The surface that concerns us lies on a flavin reductase-like domain-containing protein. It takes in several strands, a helix beside them, the loops around both, and stretches near the two ends of the chain, so it offers a mixture of nonpolar side chains, charged groups and exposed backbone.

Here is the target: MTPAQPTSKNDNVVPQVASAQPADGRAPIDGVAAVLGKIPSGLFVVTWLEQSQDRGMLASWVMQAGFQPPLIMIAIDRSRNLLTAIEQGSPFVVNVLGESQRGLLAKFGRSGSSGENPFTGLTIVRTPCGAAAIDGSVGWLECRCSGIPLGQDGEHAVVIATITAACAGSAEVPLVHLRRNGLRY

And here is the 68-residue minibinder we began with: MRILKFKSVDDLYDAIENNPEFLDELIRLAEEYGEAEIEVESDDGDYVLHLKANDGDSLFSYDITKKD

In silico complex, binder last:
Amino acid sequence: MTPAQPTSKNDNVVPQVASAQPADGRAPIDGVAAVLGKIPSGLFVVTWLEQSQDRGMLASWVMQAGFQPPLIMIAIDRSRNLLTAIEQGSPFVVNVLGESQRGLLAKFGRSGSSGENPFTGLTIVRTPCGAAAIDGSVGWLECRCSGIPLGQDGEHAVVIATITAACAGSAEVPLVHLRRNGLRY
Amino acid sequence: MRILKFKSVDDLYDAIENNPEFLDELIRLAEEYGEAEIEVESDDGDYVLHLKANDGDSLFSYDITKKD
């Protein structure tokens, strides 16, 4: 591949790795981690309202959990504000990302105190509960927690949710994600 | 390590959001190293691009901070 600019080329990027942790990326991966990394997942933006403010986060561990009623499950890191909001009764929206929406990984992956609202420049619609849904996605599902199974240990909680509204959208191919090491992102 | 060069930090943000090949390379680096830092030079100052792939349920995150 020829670089897009003479002064910038991805092939020439060598990180300044004073804080990098390459051992898992360079060493043989434990068999559990290797196999877990071969379980494909979707790519999603989960959106919800907090005090009239639109919130969103990237997610990959969403899966169908039933036909009747239609259910999804989502694994959420216990440190995330989304889980707190869900425990307090907040509905949330799962936006299924398509290939044209790869840039949303950057918008919702942006962290720090930049002040940038990740919804800036996005066309949103409001679901019946009032939360944002991203127009142009493959589809969106408005969800309400129906249960968080007991006895869960570890860093994530699995939330089971009913679907209270939905909209099919773009017919494009949904984004799929695989990880090299399934015991980390 | 090669240093990334942009006319401005805004151009770097724009590249991350609008250049799929560049974004894919950043994600690849984040996944390979878990965390990485890339120095960025621009006409409006020097920055560090922080990449992270291995905490929490987020596939990828990044942050850009100005070098002091």

Every structure and binding effect I describe was computed, and none was measured. A script chose the swaps, always in the binder, and made each candidate from the best design so far.

The first candidate was N54G+D55H+L59P, all in one loop. We could not say what the old residues touched, because the starting design had no reliable placement on the target. The predicted effect on binding was favorable, and all three swaps were carried forward. The backbone of Gly54 now hydrogen-bonded to the target's Arg179, His55 lay against its Trp61 and Tyr185, and Pro59 nestled among its Leu43, Leu58, Ala59, Ser60 and His177. Glycine permits unusual turns and proline restrains the backbone, so together they may have shaped the loop to fit, though no single swap could be credited.

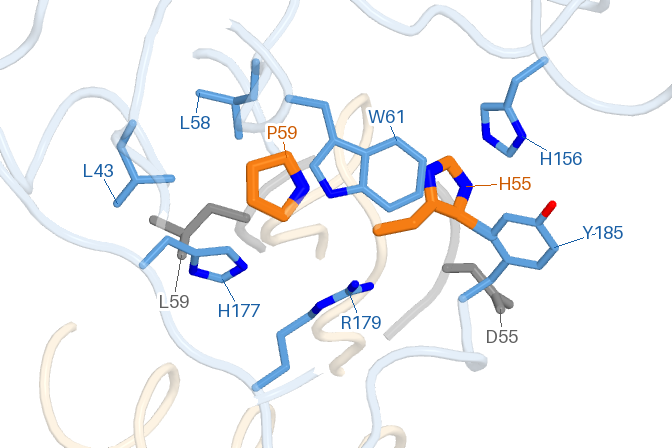
D55H+L59P, with the old binder laid onto the new pose, shows old side chains in gray, new ones in orange, and target residues including Leu43, Leu58, Trp61 and Tyr185 in blue. These views use one predicted model apiece and draw its polar contacts as dashes; the discussion ignores those that don't recur across predictions.

Next came L23P+E32D+F60Y. In the binder's second helix, Leu23 had rested on the target's Gly103 and Ala106, and Glu32 had grazed its Arg180. Phe60, in the binder's fourth strand, had covered the target's Leu105. After these swaps, predicted affinity was far lower, and no dependable pose remained. Proline disrupts helices, which made it a natural suspect, but the other swaps may have contributed.

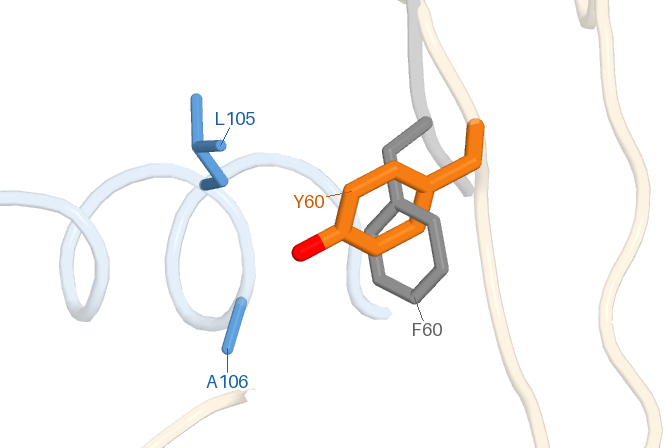
F60Y is shown beside the target's Leu105 and Ala106.

P59G changed only the loop proline that sat among the target's Leu43, Leu58, Ala59, Ser60 and His177. This variant was predicted to engage the target less strongly than the best design so far, and it could not be placed with confidence. Glycine probably gave up both the ring's nonpolar contact and its restraint on the loop.

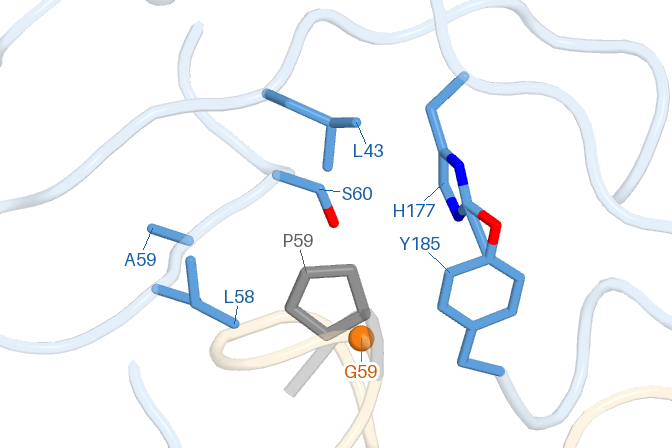
P59G appears with target residues including Leu43, Leu58 and His177.

In the same loop, G56Y replaced a glycine whose backbone hydrogen-bonded to the target's Ser60. Modelled binding was about unchanged, so the glycine stayed. The binder shifted, and Tyr56 leaned on the target's Ser79 and Arg80, with a backbone hydrogen bond to the latter. Meanwhile, the binder's Asp57 lost its salt bridge to that arginine. The gains and losses seem to have cancelled.

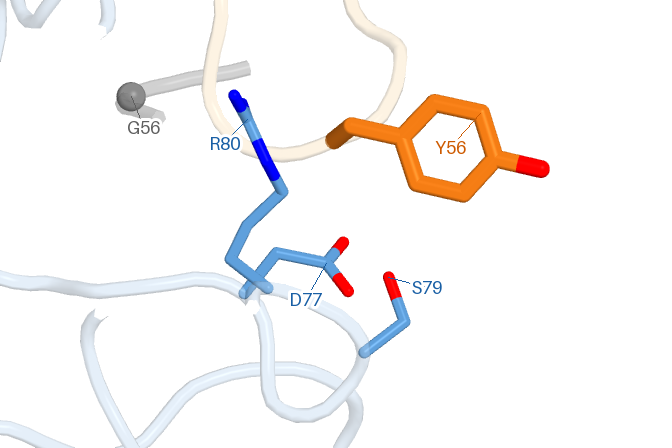
G56Y is shown near the target's Asp77, Ser79 and Arg80, with the old binder laid onto the new pose.

Then we had E17G+E31I+F60Y+S61D. Glu17, in the binder's first helix, had formed a salt bridge with the target's Arg110 while sitting near its like-charged Glu116. Glu31 had brushed the target's His177 and Arg180, Phe60 had covered its Leu105, and Ser61 had just reached its Gly109. Computationally, this binder compared very unfavorably with the best design so far, and it had no trustworthy pose. Losing a salt bridge while putting glycine into a helix may have been part of the cost.

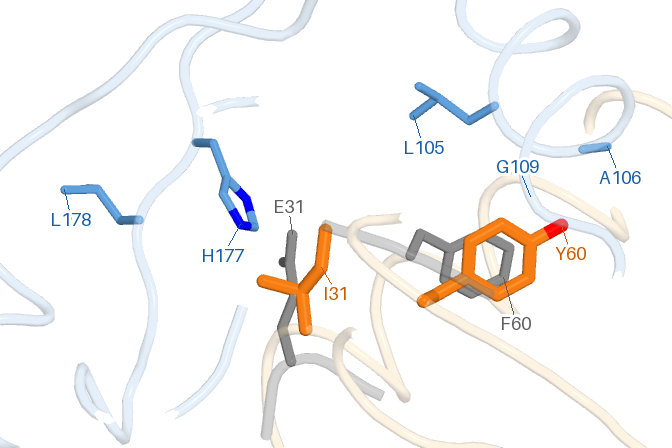
E31I+F60Y appears with target residues including Leu105, Gly109 and His177.

In L4F+L23Q+S58T+P59R, the first-strand Leu4 had no lasting contact. Leu23 had rested on the target's Gly103 and Ala106, Ser58 had skimmed its Leu58 and Arg80, and Pro59 had occupied the patch around its Leu43. The predicted effect was strongly unfavorable, leaving no reliable placement. Two nonpolar contact residues had become polar or charged, which plausibly suited neither site.

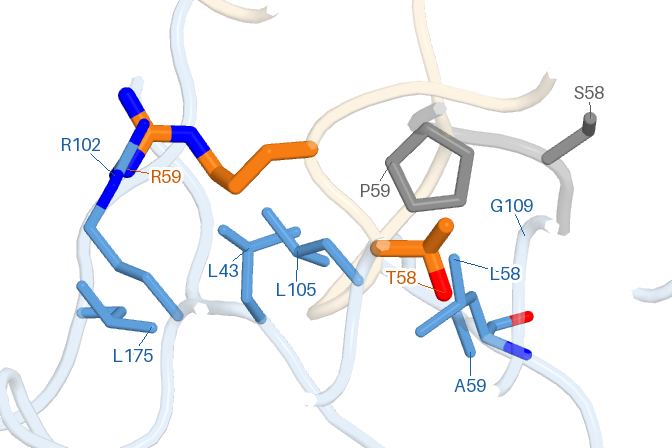
S58T+P59R is laid onto the earlier pose, near target residues including Leu43, Leu58 and Ala59.

E21F+I27E+L29F+H55K altered the second helix and the loop. Glu21 had grazed the target's Val13, Ile27 had met its Leu105, Leu29 its Val17, and His55 its Trp61 and Tyr185. Afterward, the computed affinity was far lower, and the pose was uncertain. One possible reason was the glutamate at position 27, since burying a charge against leucine is costly.

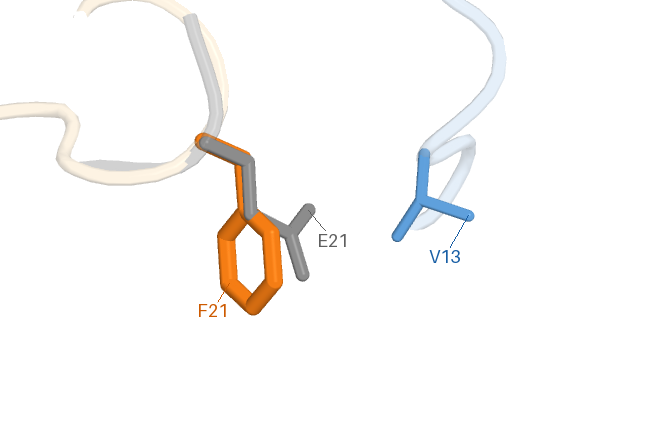
E21F is laid onto the earlier pose beside the target's Val13.

E35R+A36G+E37A+F60Y took us to the binder's second strand. Glu35 and Glu37 had paired, backbone to backbone, with the target's Ala23 and Gln21, respectively. Ala36 had lightly touched that glutamine, and Phe60, over in the fourth strand, had covered the target's Leu105. The variant was modelled as engaging less strongly than the best design so far, with no clear pose. Glycine may have loosened the strand. Notice, too, that F60Y had now appeared in three losing candidates, though never alone.

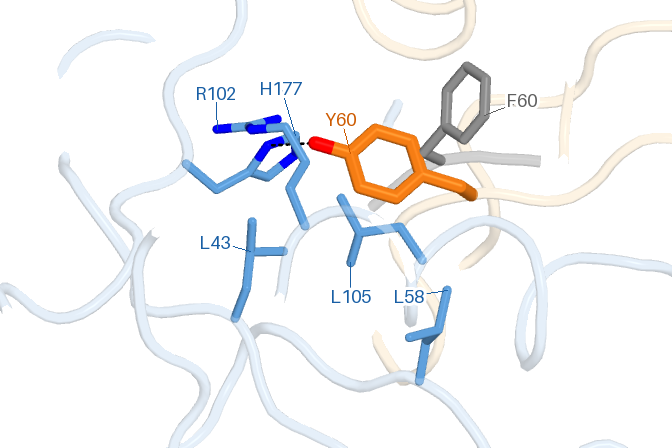
F60Y is shown with target residues including Leu58, Arg102 and Leu105.

In L4Y+E35K+I38T, Leu4 had lacked a steady partner, Glu35 had bonded to the backbone of the target's Ala23, and Ile38 had lain against its Ala20. Predicted binding was essentially unchanged, and the swaps were not kept. Tyr4 brushed the target's Gln16 and Val17, Lys35 only skimmed its residues 21 to 23, and Thr38 made no lasting contact. Apparently the original strand contacts could be spared or offset.

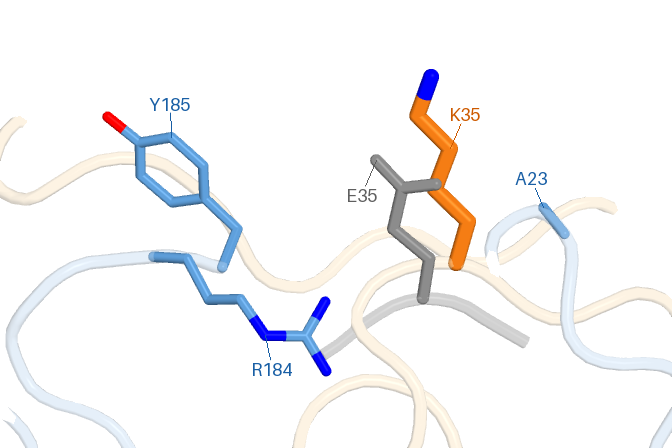
E35K appears near the target's Ala23, Arg184 and Tyr185.

F6K+E21M+P59Y followed. Phe6, in the first strand, had no stable contact, Glu21 had grazed the target's Val13, and Pro59 had sat on the patch around its Leu43 and Leu58. In the computation, this binder fared far worse than the best design so far and could not be reliably positioned. Tyrosine lacks proline's compact, constrained ring, and lysine at position 6 may also have disturbed the binder's own fold.

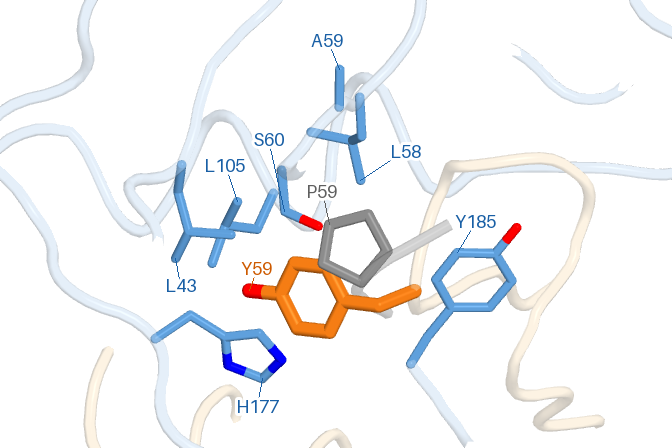
P59Y is shown among target residues including Leu43, Leu58 and His177.

Then came I3K+D11A+I16M+F60W. Ile3 had brushed the target's Ser19. In the first helix, Asp11 had no steady partner and Ile16 had just reached the target's Ala106, while Phe60 had covered its Leu105. The predicted effect was strongly favorable, and all four swaps were carried forward.

Trp60 still covered the target's Leu105 and also hydrogen-bonded to its backbone. Lys3 and Ala11 made no lasting contact, and Met16 touched as lightly as its predecessor. The pose shifted, bringing the binder's Met1 and Arg2 onto the target's Gln16 and Val14, while the binder's Glu17 lost its salt bridge and the loop lost some backbone hydrogen bonding. Tryptophan's broad ring and NH donor offered an attractive explanation, but that swap was not tested alone.

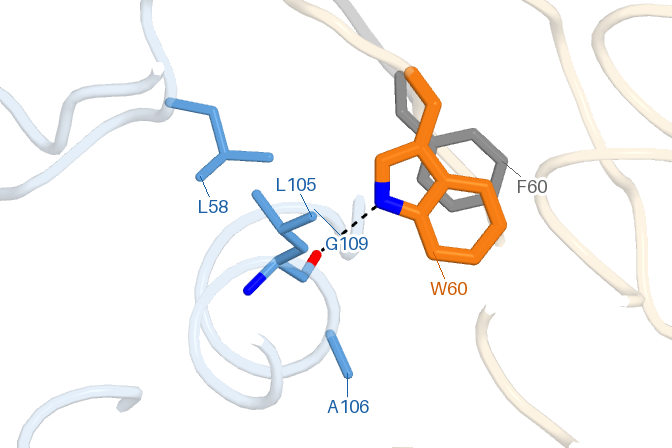
F60W appears with the target's Leu58, Leu105, Ala106 and Gly109.

In R2Y+F6H+D10Y+D57Y, Arg2 had lain on the target's Val14 and Pro15, while Phe6 and Asp10 had no steady partners. The loop's Asp57 had made a salt bridge to the target's Arg80, bonded to the backbone of its Ser60 and Asp77, and nestled against its Ile76, His156 and like-charged Asp77. After these swaps, expected affinity was far lower, with no credible pose. I suspect a bulky, neutral tyrosine could not maintain the aspartate's network, although the other swaps clouded that reading.

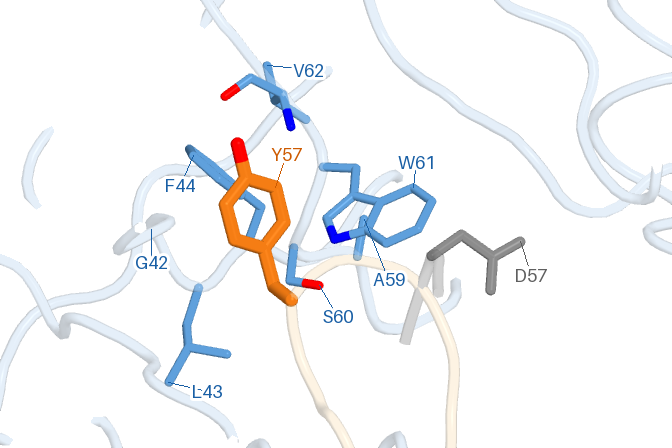
D57Y is laid onto the earlier pose, near target residues including Leu43, Ser60 and Trp61.

I64V trimmed a fourth-strand residue that had no lasting contact with the target. The variant was predicted to engage about as strongly as the best design so far and was not retained. Valine found no partner either. The pose moved, and the binder's Met1 and Arg2 let go of the target's Gln16 and Val14, suggesting that those contacts mattered little.

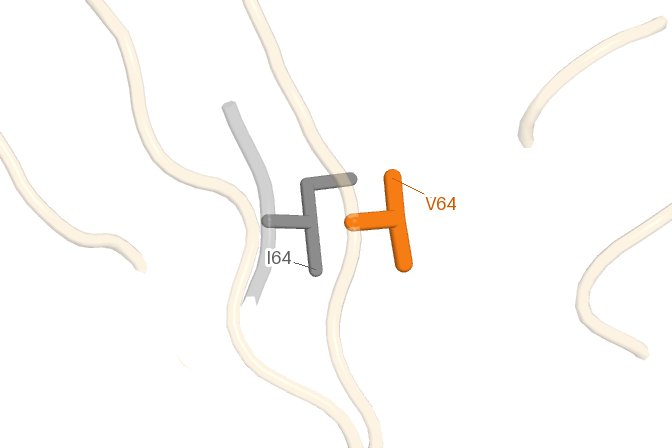
I64V is shown with no target residue close enough to be drawn.

G34I replaced a loop glycine that had only grazed the target's Tyr185. Modelled binding improved, and this became the best design so far. Ile34 fitted against the target's Ala23, Arg184 and Tyr185, although the binder's Met1 lost a backbone hydrogen bond to the target's Gln16. Here we could credit a single swap, and the branched nonpolar side chain probably filled space that glycine had left empty.

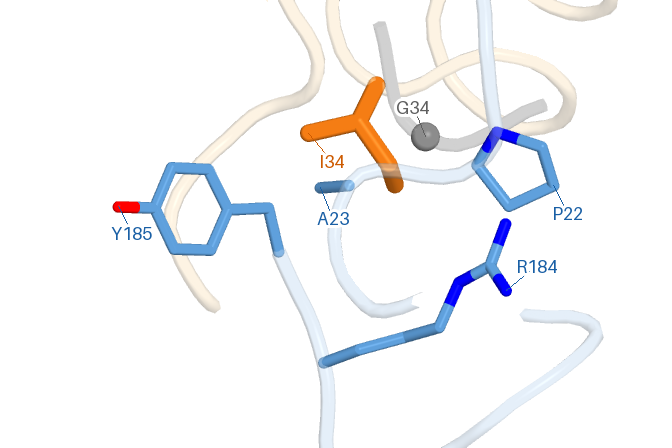
G34I appears among the target's Pro22, Ala23, Arg184 and Tyr185.

In F22Y+L23V+Y62R, Phe22 had no stable contact, and Leu23 by now rested on the target's Arg102 and Ala106. Tyr62, in the fourth strand, had lain along the target's Ala106, Gly109 and Arg110, hydrogen-bonding to that alanine's backbone and pairing its own backbone with the target's Gly109 and Ser111. Computationally, this binder compared very poorly with the best design so far and had no dependable placement. Losing the aromatic ring, shortening the leucine, or both may have been responsible.

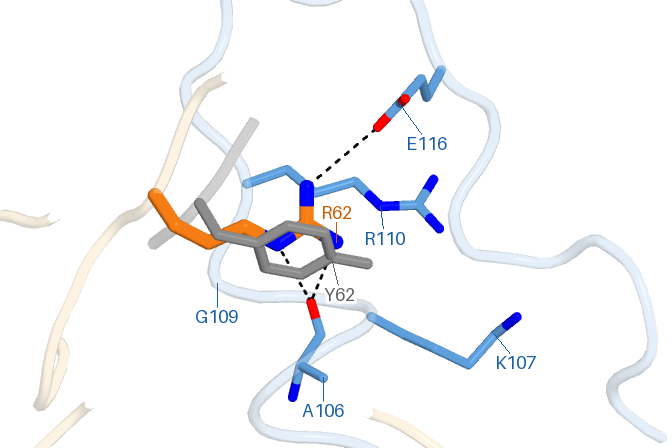
Y62R is shown with target residues including Ala106, Gly109 and Arg110.

Y62W changed only that tyrosine, with its contacts from the target's Ala106 to Ser111. The predicted effect was negligible, so tyrosine stayed. Trp62 reproduced the same interactions. As the pose shifted, the binder's Met16 settled onto the target's Ala106, while the binder's Tyr13 and Ala53 lost their packing against the target's Arg110 and Tyr185. Either aromatic ring seemed to serve.

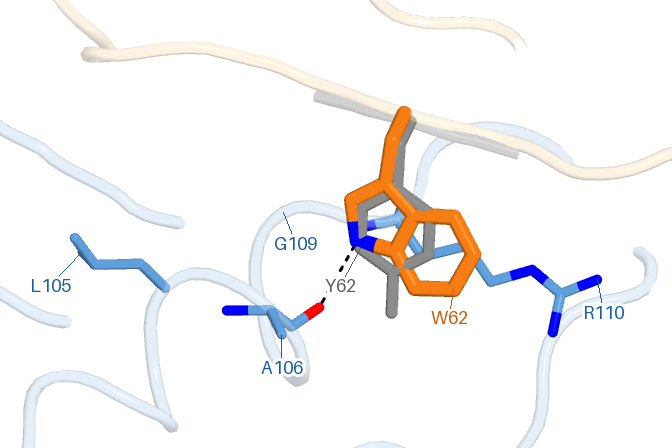
Y62W appears beside the target's Leu105, Ala106, Gly109 and Arg110.

H55W replaced the loop histidine, which by then hydrogen-bonded to the target's Asp77 and Glu155, lay against its Glu155 and Tyr185, and made a backbone hydrogen bond to its His156. After the swap, predicted affinity was lower. Trp55 still pressed against the two acidic residues, but the hydrogen bonds were gone. This site probably suited a smaller polar ring that could bond to the carboxylates.

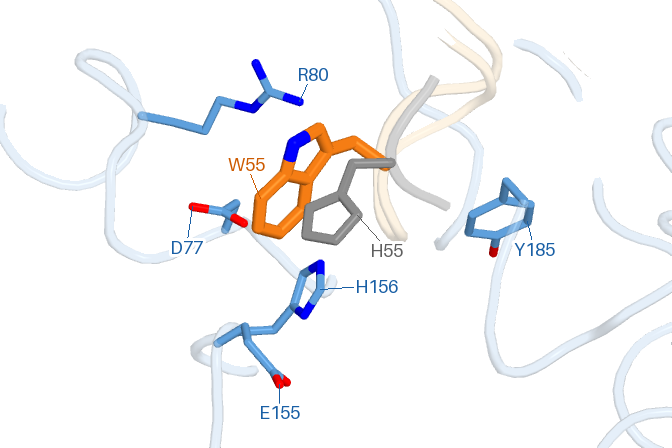
H55W is shown with target residues including Asp77, Glu155 and Tyr185.

The best design overall therefore carried I3K+D11A+I16M+G34I+N54G+D55H+L59P+F60W. It was predicted to bind far better than the start, with a confidently modelled interface.

Here is its sequence: MRKLKFKSVDALYDAMENNPEFLDELIRLAEEYIEAEIEVESDDGDYVLHLKAGHGDSPWSYDITKKD

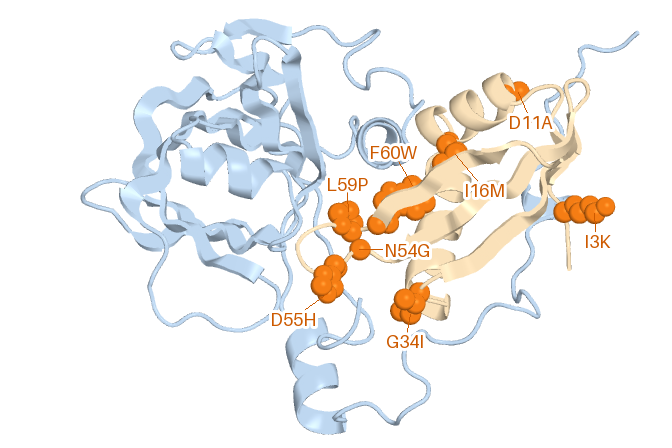
The whole final complex shows the target in pale blue, the binder in pale orange, and side chains that differ from the start as orange spheres.

So what did this target want? The predictions favored a closely fitted binder loop, with histidine at 55 to bond to the target's Asp77 and Glu155, aspartate at 57 to pair with its Arg80, and proline at 59 against its Leu43, Leu58 and His177. They favored aromatic rings along the target's helix, with tryptophan at 60 and either tyrosine or tryptophan at 62, and a nonpolar isoleucine at 34 beside the target's Tyr185. Around these, the binder's Leu23 and Ile27 supplied nonpolar contact, while its Asp24 and Asp63, never varied, formed salt bridges with the target's Arg102 and Arg110.

The clearest things to avoid, on these predictions, were glycine at 59 and tryptophan at 55. With less certainty, because the swaps came in groups, they also argued against tyrosine at 57 or 60, arginine or tyrosine at 59, arginine at 62, and replacing the nonpolar helix residues at 23 and 27.